# Reading a nanobody's interface with nucleoside 2-deoxyribosyltransferase

The target is nucleoside 2-deoxyribosyltransferase from Calditrichota: MLDEAKKMPLAYLAGAMEHAPDRGAAWRAEMAAFLTHELGHRVFNPCVEELNILRPEERAQLSAWKRSDLPRFREAVRKLIHTDLNTLLNEVDYVVCLWDRHVLRGGGTHGELTMAHYHGIPVYLVAGMPIPEISSWILGCTTEVFTDFGELKAYLRERYR

The starting nanobody is: QVQLVESGGGMVQPGGSLRLSCAASGFDVRDNYLSWVRRAPGKGPEWVSVITSRGGITSYADSVEGRFTISRDNAKNTLYLQMNSLKPEDTALYYCARLELTRFRPKTYWGQGTQVTVSS

Here is the predicted structure of the unmutated complex.
């Protein structure tokens, strides 16, 4: 009698999107390639999942609804929030977060890190700004803090050998 | 069916250059994140470089940054890796890989690899 093969870990890639110059695409591409190719891990990217959750017309109208039709804006955005949080809390094994100055202009990453920590999901944070300038609340949510992605990759290689 | 075929490997002296190619079929390189991954003798896979589906964003492992350049030719459905200032440590089997963008369980498609050997 043999146990089933263990599922490969699922990583959630948290960080600035709306206010980041490239929506955080570059670092997410690098981390996704590293995690999948070197470690065999699975990756969840909330930016990419948006395309499967919102209808094209909803995506096109969000900016306008934010200014002039808050109920419709809220209804659409709640679909994203519910999908992302359900995945984070029920399927994700750890969070990788880039915390830089762009994340300060939004609220989504703050909520995701808080929810992950409260539910016992490890949070691995890469500091894209001086660590003492990062919120005490956010640092309290972290499992490990790294000064660059090289340190994070080395840690993950060792932890998941 | 999805297929990736690497070529351009060979033997080269330290400081030399090589250009690797990856011919893709069964999908459009423009719609995918594409990567180079290498496996040195006795070692596990090491990610080398990635290029995003829009082609404007590239990223490199620290060990190759400044020496290697990833690019693609959408008309030929082909990915490239220009390798300059090669070192013995770059000796490895180099694979082209496709990273699926939208999935919990990304399916990675690999080629057979092309051997690069850097020695004097």
């Amino acid at each position: 009698m043999l146990d089933e093969a263990k599922k490969m870990p699922l990583a959630y890639l948290a960080g600035a999107m709306e206010h980041a110059p490239d929506r955080g695409a570059a670092w997410r591409a690098e981390m996704a390639a590293f995690l999948t190719h070197e470690l065999g891990h699975r990756v969840f990217n909330p930016c990419v999942e948006e395309l499967n959750i919102l209808r094209p017309e909803e995506r096109a109208q969000l900016s306008a609804w934010k200014r002039s039709d808050l109920p419709r804006f809220r209804e659409a955005v709640r679909k994203l929030i519910h999908t992302d949080l359900n995945t984070l809390l029920n399927e994700v094994d750890y969070v990788v977060c880039l915390w830089d100055r762009h994340v300060l202009r939004g609220g989504g990453t703050h909520g995701e890190l808080t929810m992950a920590h409260y539910h016992g999901i490890p949070v691995y944070l890469v500091a894209g700004m001086p660590i003492p300038e990062i919120s005490s609340w956010i640092l309290g949510c972290t499992t490990e803090v790294f000064t660059d992605f090289g340190e994070l990759k080395a840690y993950l290689r060792e932890r998941y050998r | 069916q999805v297929q990736l075929v690497e070529s351009g490997g060979g033997m080269v002296q330290p400081g030399g250059s090589l250009r690797l190619s990856c011919a893709a079929s069964g999908f459009d390189v423009r719609d995918n994140y594409l990567s180079w991954v290498r496996r040195a003798p006795g070692k596990g896979p090491e990610w080398v470089s990635v290029i995003t589906s829009r082609g404007g964003i590239t990223s490199y492992a620290d060990s190759v940054e400044g020496r290697f350049t990833i690019s693609r030719d959408n008309a030929k459905n082909t990915l490239y890796l220009q390798m300059n200032s090669l070192k013995p440590e770059d000796t490895a089997l180099y694979y082209c890989a496709r990273l699926e963008l939208t999935r919990f369980r990304p399916k990675t498609y690999w080629g057979q690899g092309t051997q690069v050997t850097v020695s004097s």

The site spans a target helix running through Ala26, Glu30, Ala33 and His37, the following strand with Arg42 and Phe44, and neighbors such as Leu10, Glu49, Thr87 and Glu91. All structures here are computed, and every verdict on binding comes from a prediction about the interface rather than a measurement.

## CDR3 beside the target's strand

What does p.Arg103Tyr in CDR3 do to the starting nanobody? Predicted affinity is higher, and this becomes the working design. Arginine only grazes target Val43 and Glu49, whereas tyrosine lies against Leu10, Phe44 and Thr87 and hydrogen-bonds to Glu91. A ring tipped with a hydroxyl seems suited to this nonpolar patch with an acidic edge.

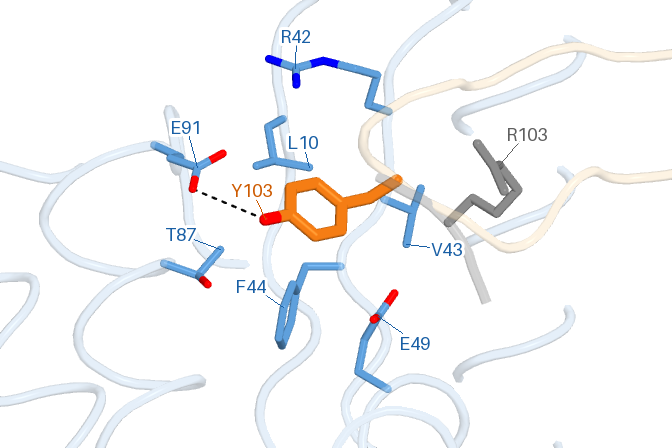
The p.Arg103Tyr mutation, with the old side chain gray, the new one orange, and target residues including Leu10, Phe44 and Glu91 blue. These views use one predicted model apiece and draw its polar contacts as dashes; some don't hold up in repeat predictions, and the text doesn't count them.

## The face against the target's helix

How much does removing a hydroxyl with p.Ser35Ala in CDR1 matter? The design ranks far lower. Serine touches target His37 and hydrogen-bonds to it, which alanine's side chain cannot do. That bond may be an anchor, though the variant cannot be placed reliably on the target.

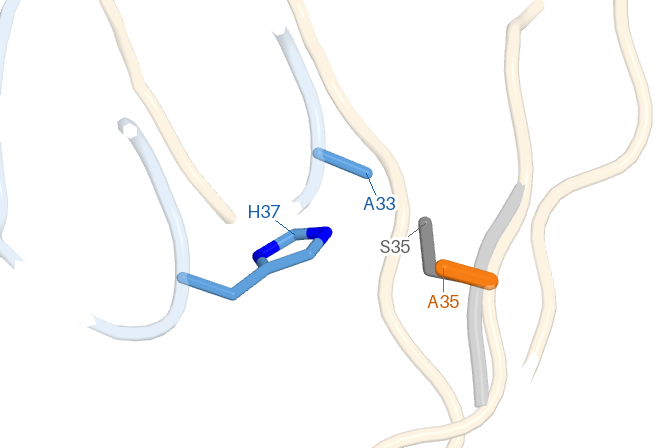
The p.Ser35Ala variant laid onto the earlier pose, beside target Ala33 and His37.

What about adding a hydroxyl, with p.Val50Thr in CDR2? The predicted loss is large. Valine rests against target Ala29 and Ala33, while the threonine design has no trustworthy pose. Since the side chains are similar in shape, the likely cost is a polar group facing nonpolar alanines.

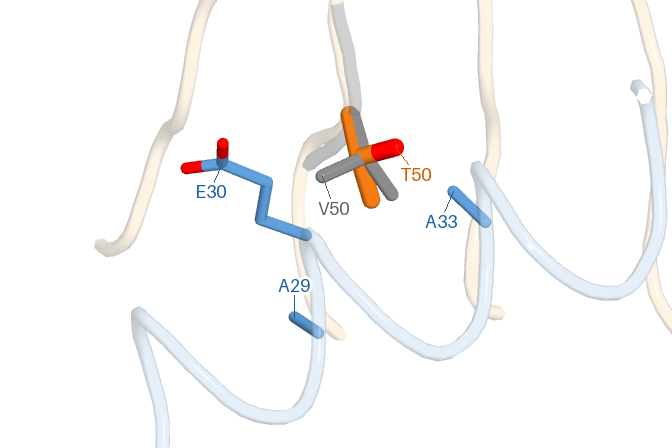
The p.Val50Thr variant laid onto the earlier pose, near target Ala29, Glu30 and Ala33.

Does p.Thr108His, late in CDR3, make a difference? Predicted affinity is about the same, so threonine stays. Threonine brushes target Thr36 and His37, and histidine brushes only Thr36. Binder Glu46 gains contact with target Glu38, without evident benefit.

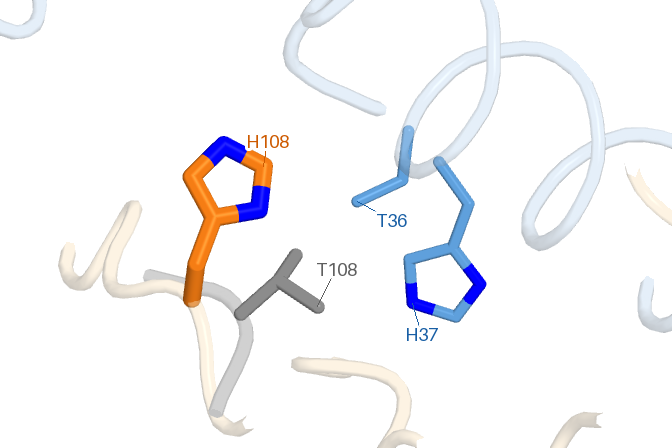
The p.Thr108His mutation beside target Thr36 and His37.

## CDR1 and CDR2

What follows from reversing a CDR1 charge with p.Asp31Lys? It is predicted to weaken binding, and aspartate is kept. Neither side chain holds a steady contact with the target, so the contacts do not explain the result.

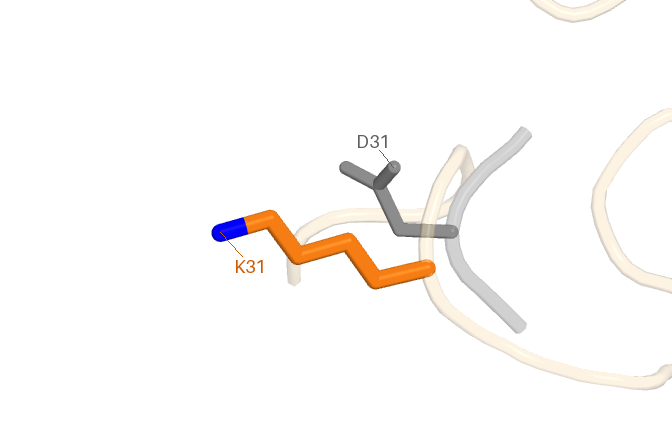
The p.Asp31Lys mutation, with no target residue near enough to draw.

How does p.Ser59Arg in CDR2 fare? It brings a large predicted gain and joins the working design. Serine hydrogen-bonds to target Glu30; arginine forms a salt bridge with that glutamate and also reaches Ala26. The gain probably comes from pairing opposite charges while laying a longer side chain along the helix.

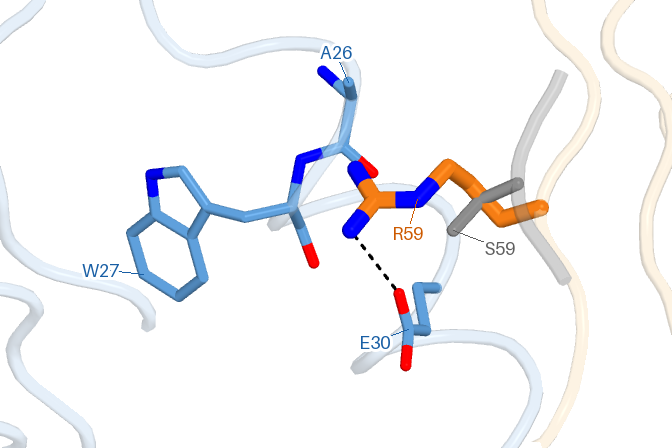
The p.Ser59Arg mutation with target Ala26, Trp27 and Glu30.

## CDR3 across strand and helix

What happens when p.Tyr103Leu trades the aromatic ring for an aliphatic chain? Predicted affinity is lower. In the working design, tyrosine contacts target Leu10, Phe44, Glu49, Thr87 and Glu91. Leucine retains Leu10 and makes a backbone hydrogen bond to Glu49, but gives up the other packing and the bond to Glu91. Being hydrophobic is apparently not enough.

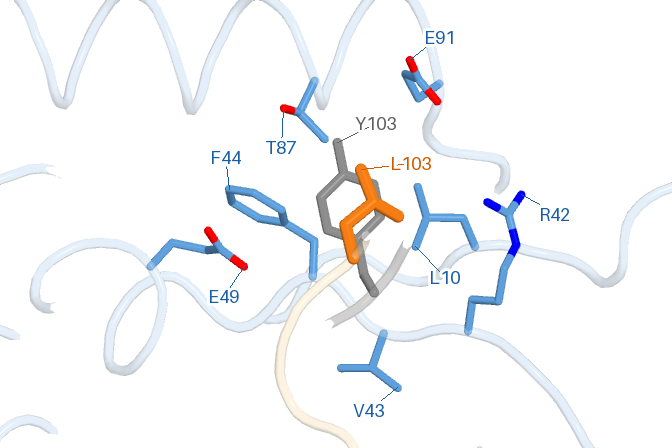
The p.Tyr103Leu mutation among target Leu10, Phe44, Glu49 and Glu91.

And if p.Thr108Tyr places a ring farther along the loop? The modelled interface deteriorates sharply. Where threonine makes only glancing contact, tyrosine presses on target Thr36 and hydrogen-bonds to its backbone. However, binder Pro45 loses target Glu38, and binder Leu99 loses target Ala33. Since histidine is tolerated here, the larger ring may be shifting how the nanobody sits.

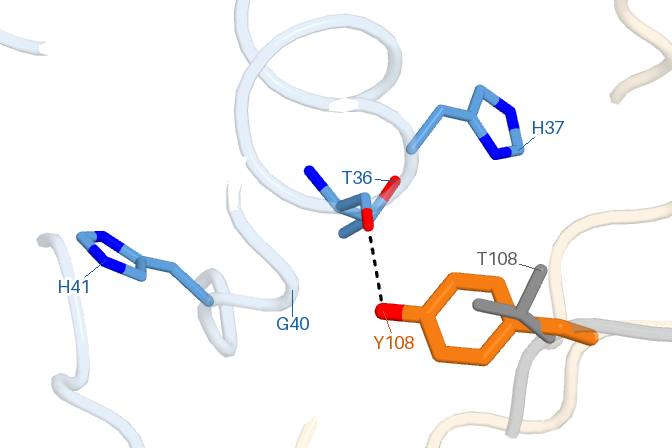
The p.Thr108Tyr mutation near target Thr36, His37, Gly40 and His41.

Where does the short, branched side chain of p.Tyr103Val leave the design? It ranks lower than the working design. Valine keeps only target Phe44 from tyrosine's partners. It presumably lacks the reach to span the patch, and it has no hydroxyl to offer Glu91.

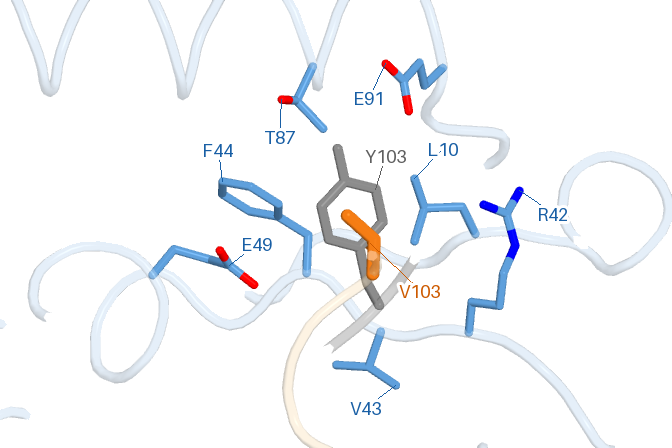
The p.Tyr103Val mutation with target Leu10, Phe44, Thr87 and Glu91.

## CDR2 and the base of CDR3

What is the effect of p.Arg59His in CDR2? Predicted affinity is far lower. Arginine contacts target Ala26 and pairs with Glu30, while no dependable pose emerges with histidine. Shorter and mostly uncharged at neutral pH, histidine probably cannot sustain the salt bridge.

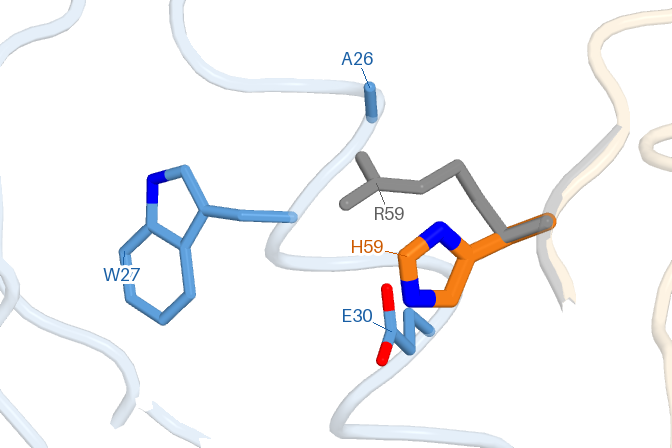
The p.Arg59His variant laid onto the earlier pose, beside target Ala26, Trp27 and Glu30.

Does a swap between isomers, p.Leu99Ile in CDR3, register? It does, as a large predicted loss. Leucine covers target Ala32, Ala33, Thr36 and His37, and isoleucine keeps only Ala33 and His37. A new backbone hydrogen bond from binder Tyr103 to target Glu49 does not compensate. Branching nearer the backbone seems to fit this helix less well.

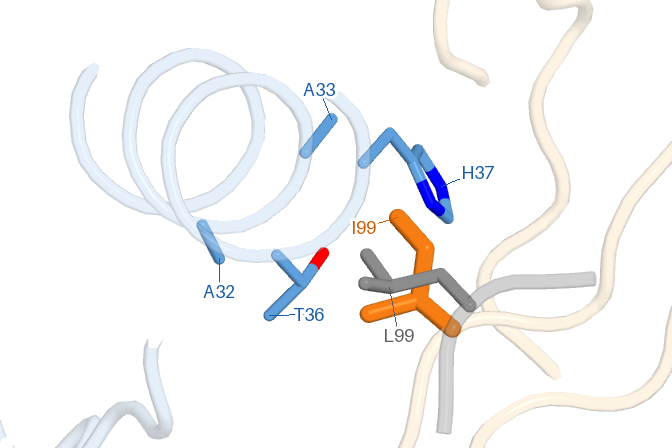
The p.Leu99Ile mutation against target Ala32, Ala33, Thr36 and His37.

What does p.Glu100Pro do at the next position? The modelled interface improves, and proline enters the working design. Glutamate has no lasting target contact, and proline merely skims target Thr36.

More changes elsewhere. Binder Tyr33 reaches target Val48, binder Trp47 meets target His37, and binder Thr102 hydrogen-bonds to target Glu49, while binder Pro45 and Leu99 lose target Glu38 and Ala32, respectively. Proline restricts the backbone and may hold CDR3 in a useful shape, though removing a negative charge near an acidic surface could also contribute.

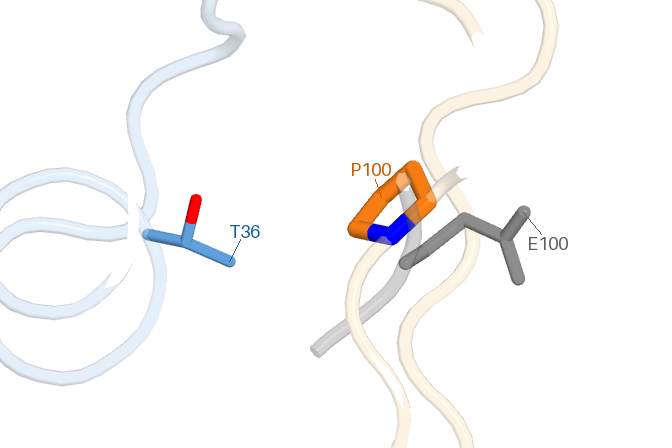
The p.Glu100Pro mutation beside target Thr36.

How does the design respond to p.Ser53Ala in CDR2? Its rank is essentially unchanged, and serine stays. Neither residue engages the target steadily, so this hydroxyl, unlike that of binder Ser35, appears to have no interface role.

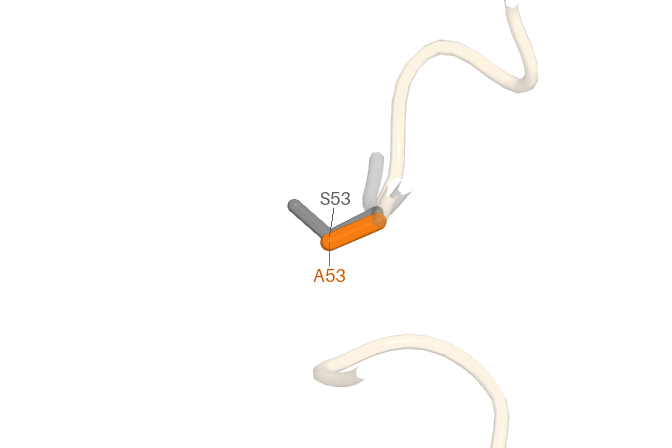
The p.Ser53Ala mutation, with no target residue within drawing range.

## CDR3 at the patch around target Phe44

What comes of a small polar amide, introduced by p.Tyr103Asn? It is predicted to weaken binding greatly. Asparagine touches target Val43 and hydrogen-bonds to its backbone, but loses tyrosine's packing against Leu10, Phe44 and Thr87 and its bonds to Glu49 and Glu91. It seems both too short and too polar to cover the patch.

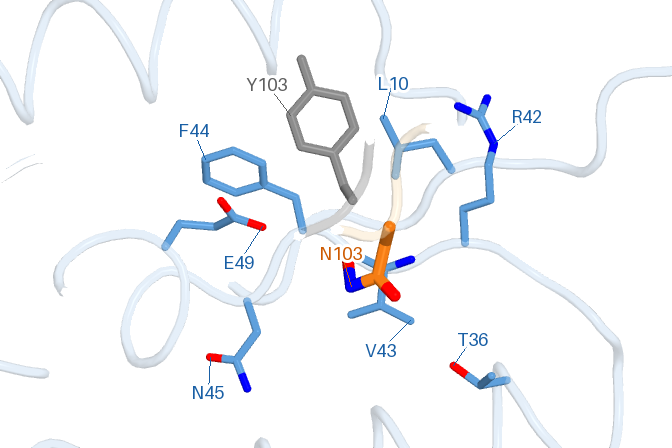
The p.Tyr103Asn mutation near target Leu10, Val43, Phe44 and Glu49.

How does p.Tyr103Arg, restoring the starting residue, behave with binder Arg59 and Pro100 present? The design ranks lower, so tyrosine stays. Arginine now contacts target Phe44, hydrogen-bonds to Thr87, keeps the backbone bond to Glu49, and forms salt bridges with Glu49 and Glu91. It misses target Leu10, however, and binder Thr102 trades its hydrogen bond to target Glu49 for simple contact. The salt bridges apparently do not repay the loss of the ring's fit.

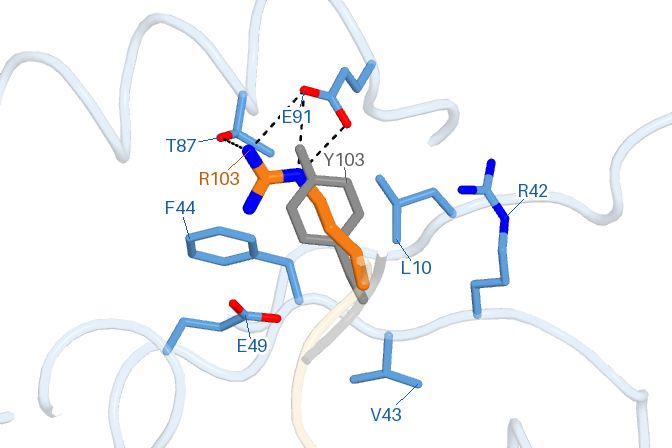
The p.Tyr103Arg mutation among target Leu10, Phe44, Glu49, Thr87 and Glu91.

## The whole interface

The best design overall carries p.Arg103Tyr, p.Ser59Arg and p.Glu100Pro, and its predicted affinity is far higher than the starting nanobody's: QVQLVESGGGMVQPGGSLRLSCAASGFDVRDNYLSWVRRAPGKGPEWVSVITSRGGITRYADSVEGRFTISRDNAKNTLYLQMNSLKPEDTALYYCARLPLTYFRPKTYWGQGTQVTVSS

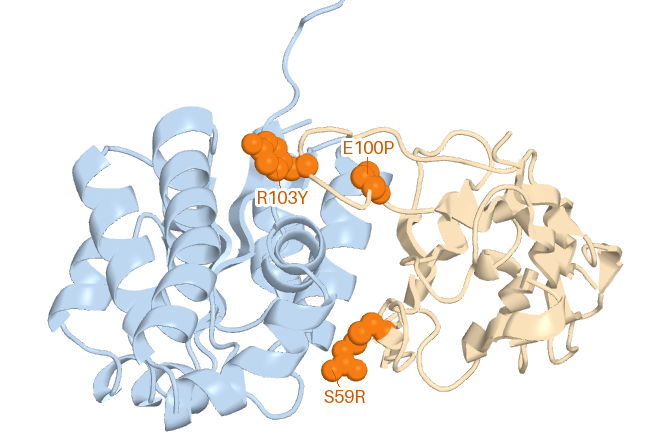
The final complex, with the target pale blue, the binder pale orange, and side chains that differ from the start as orange spheres.

Along the target's helix, the predictions favor a long, positive side chain, binder Arg59, opposite target Glu30. They favor nonpolar binder Val50 and Leu99 over the helix's alanines, and the hydroxyl of binder Ser35 at target His37. Binder framework residues Val37, Pro45, Trp47 and Trp110 also surround that histidine, though no design tests them. In CDR3, the preference is for Pro100, perhaps for loop shape, and for Tyr103, which spans target Leu10, Phe44 and Thr87 while bonding to Glu91.

On the binder, the predictions argue against alanine at 35, threonine at 50, histidine at 59, isoleucine at 99, tyrosine at 108 and, for unclear reasons, lysine at 31. At 103, they favor the aromatic ring and hydroxyl together over every aliphatic, small polar or charged side chain tried.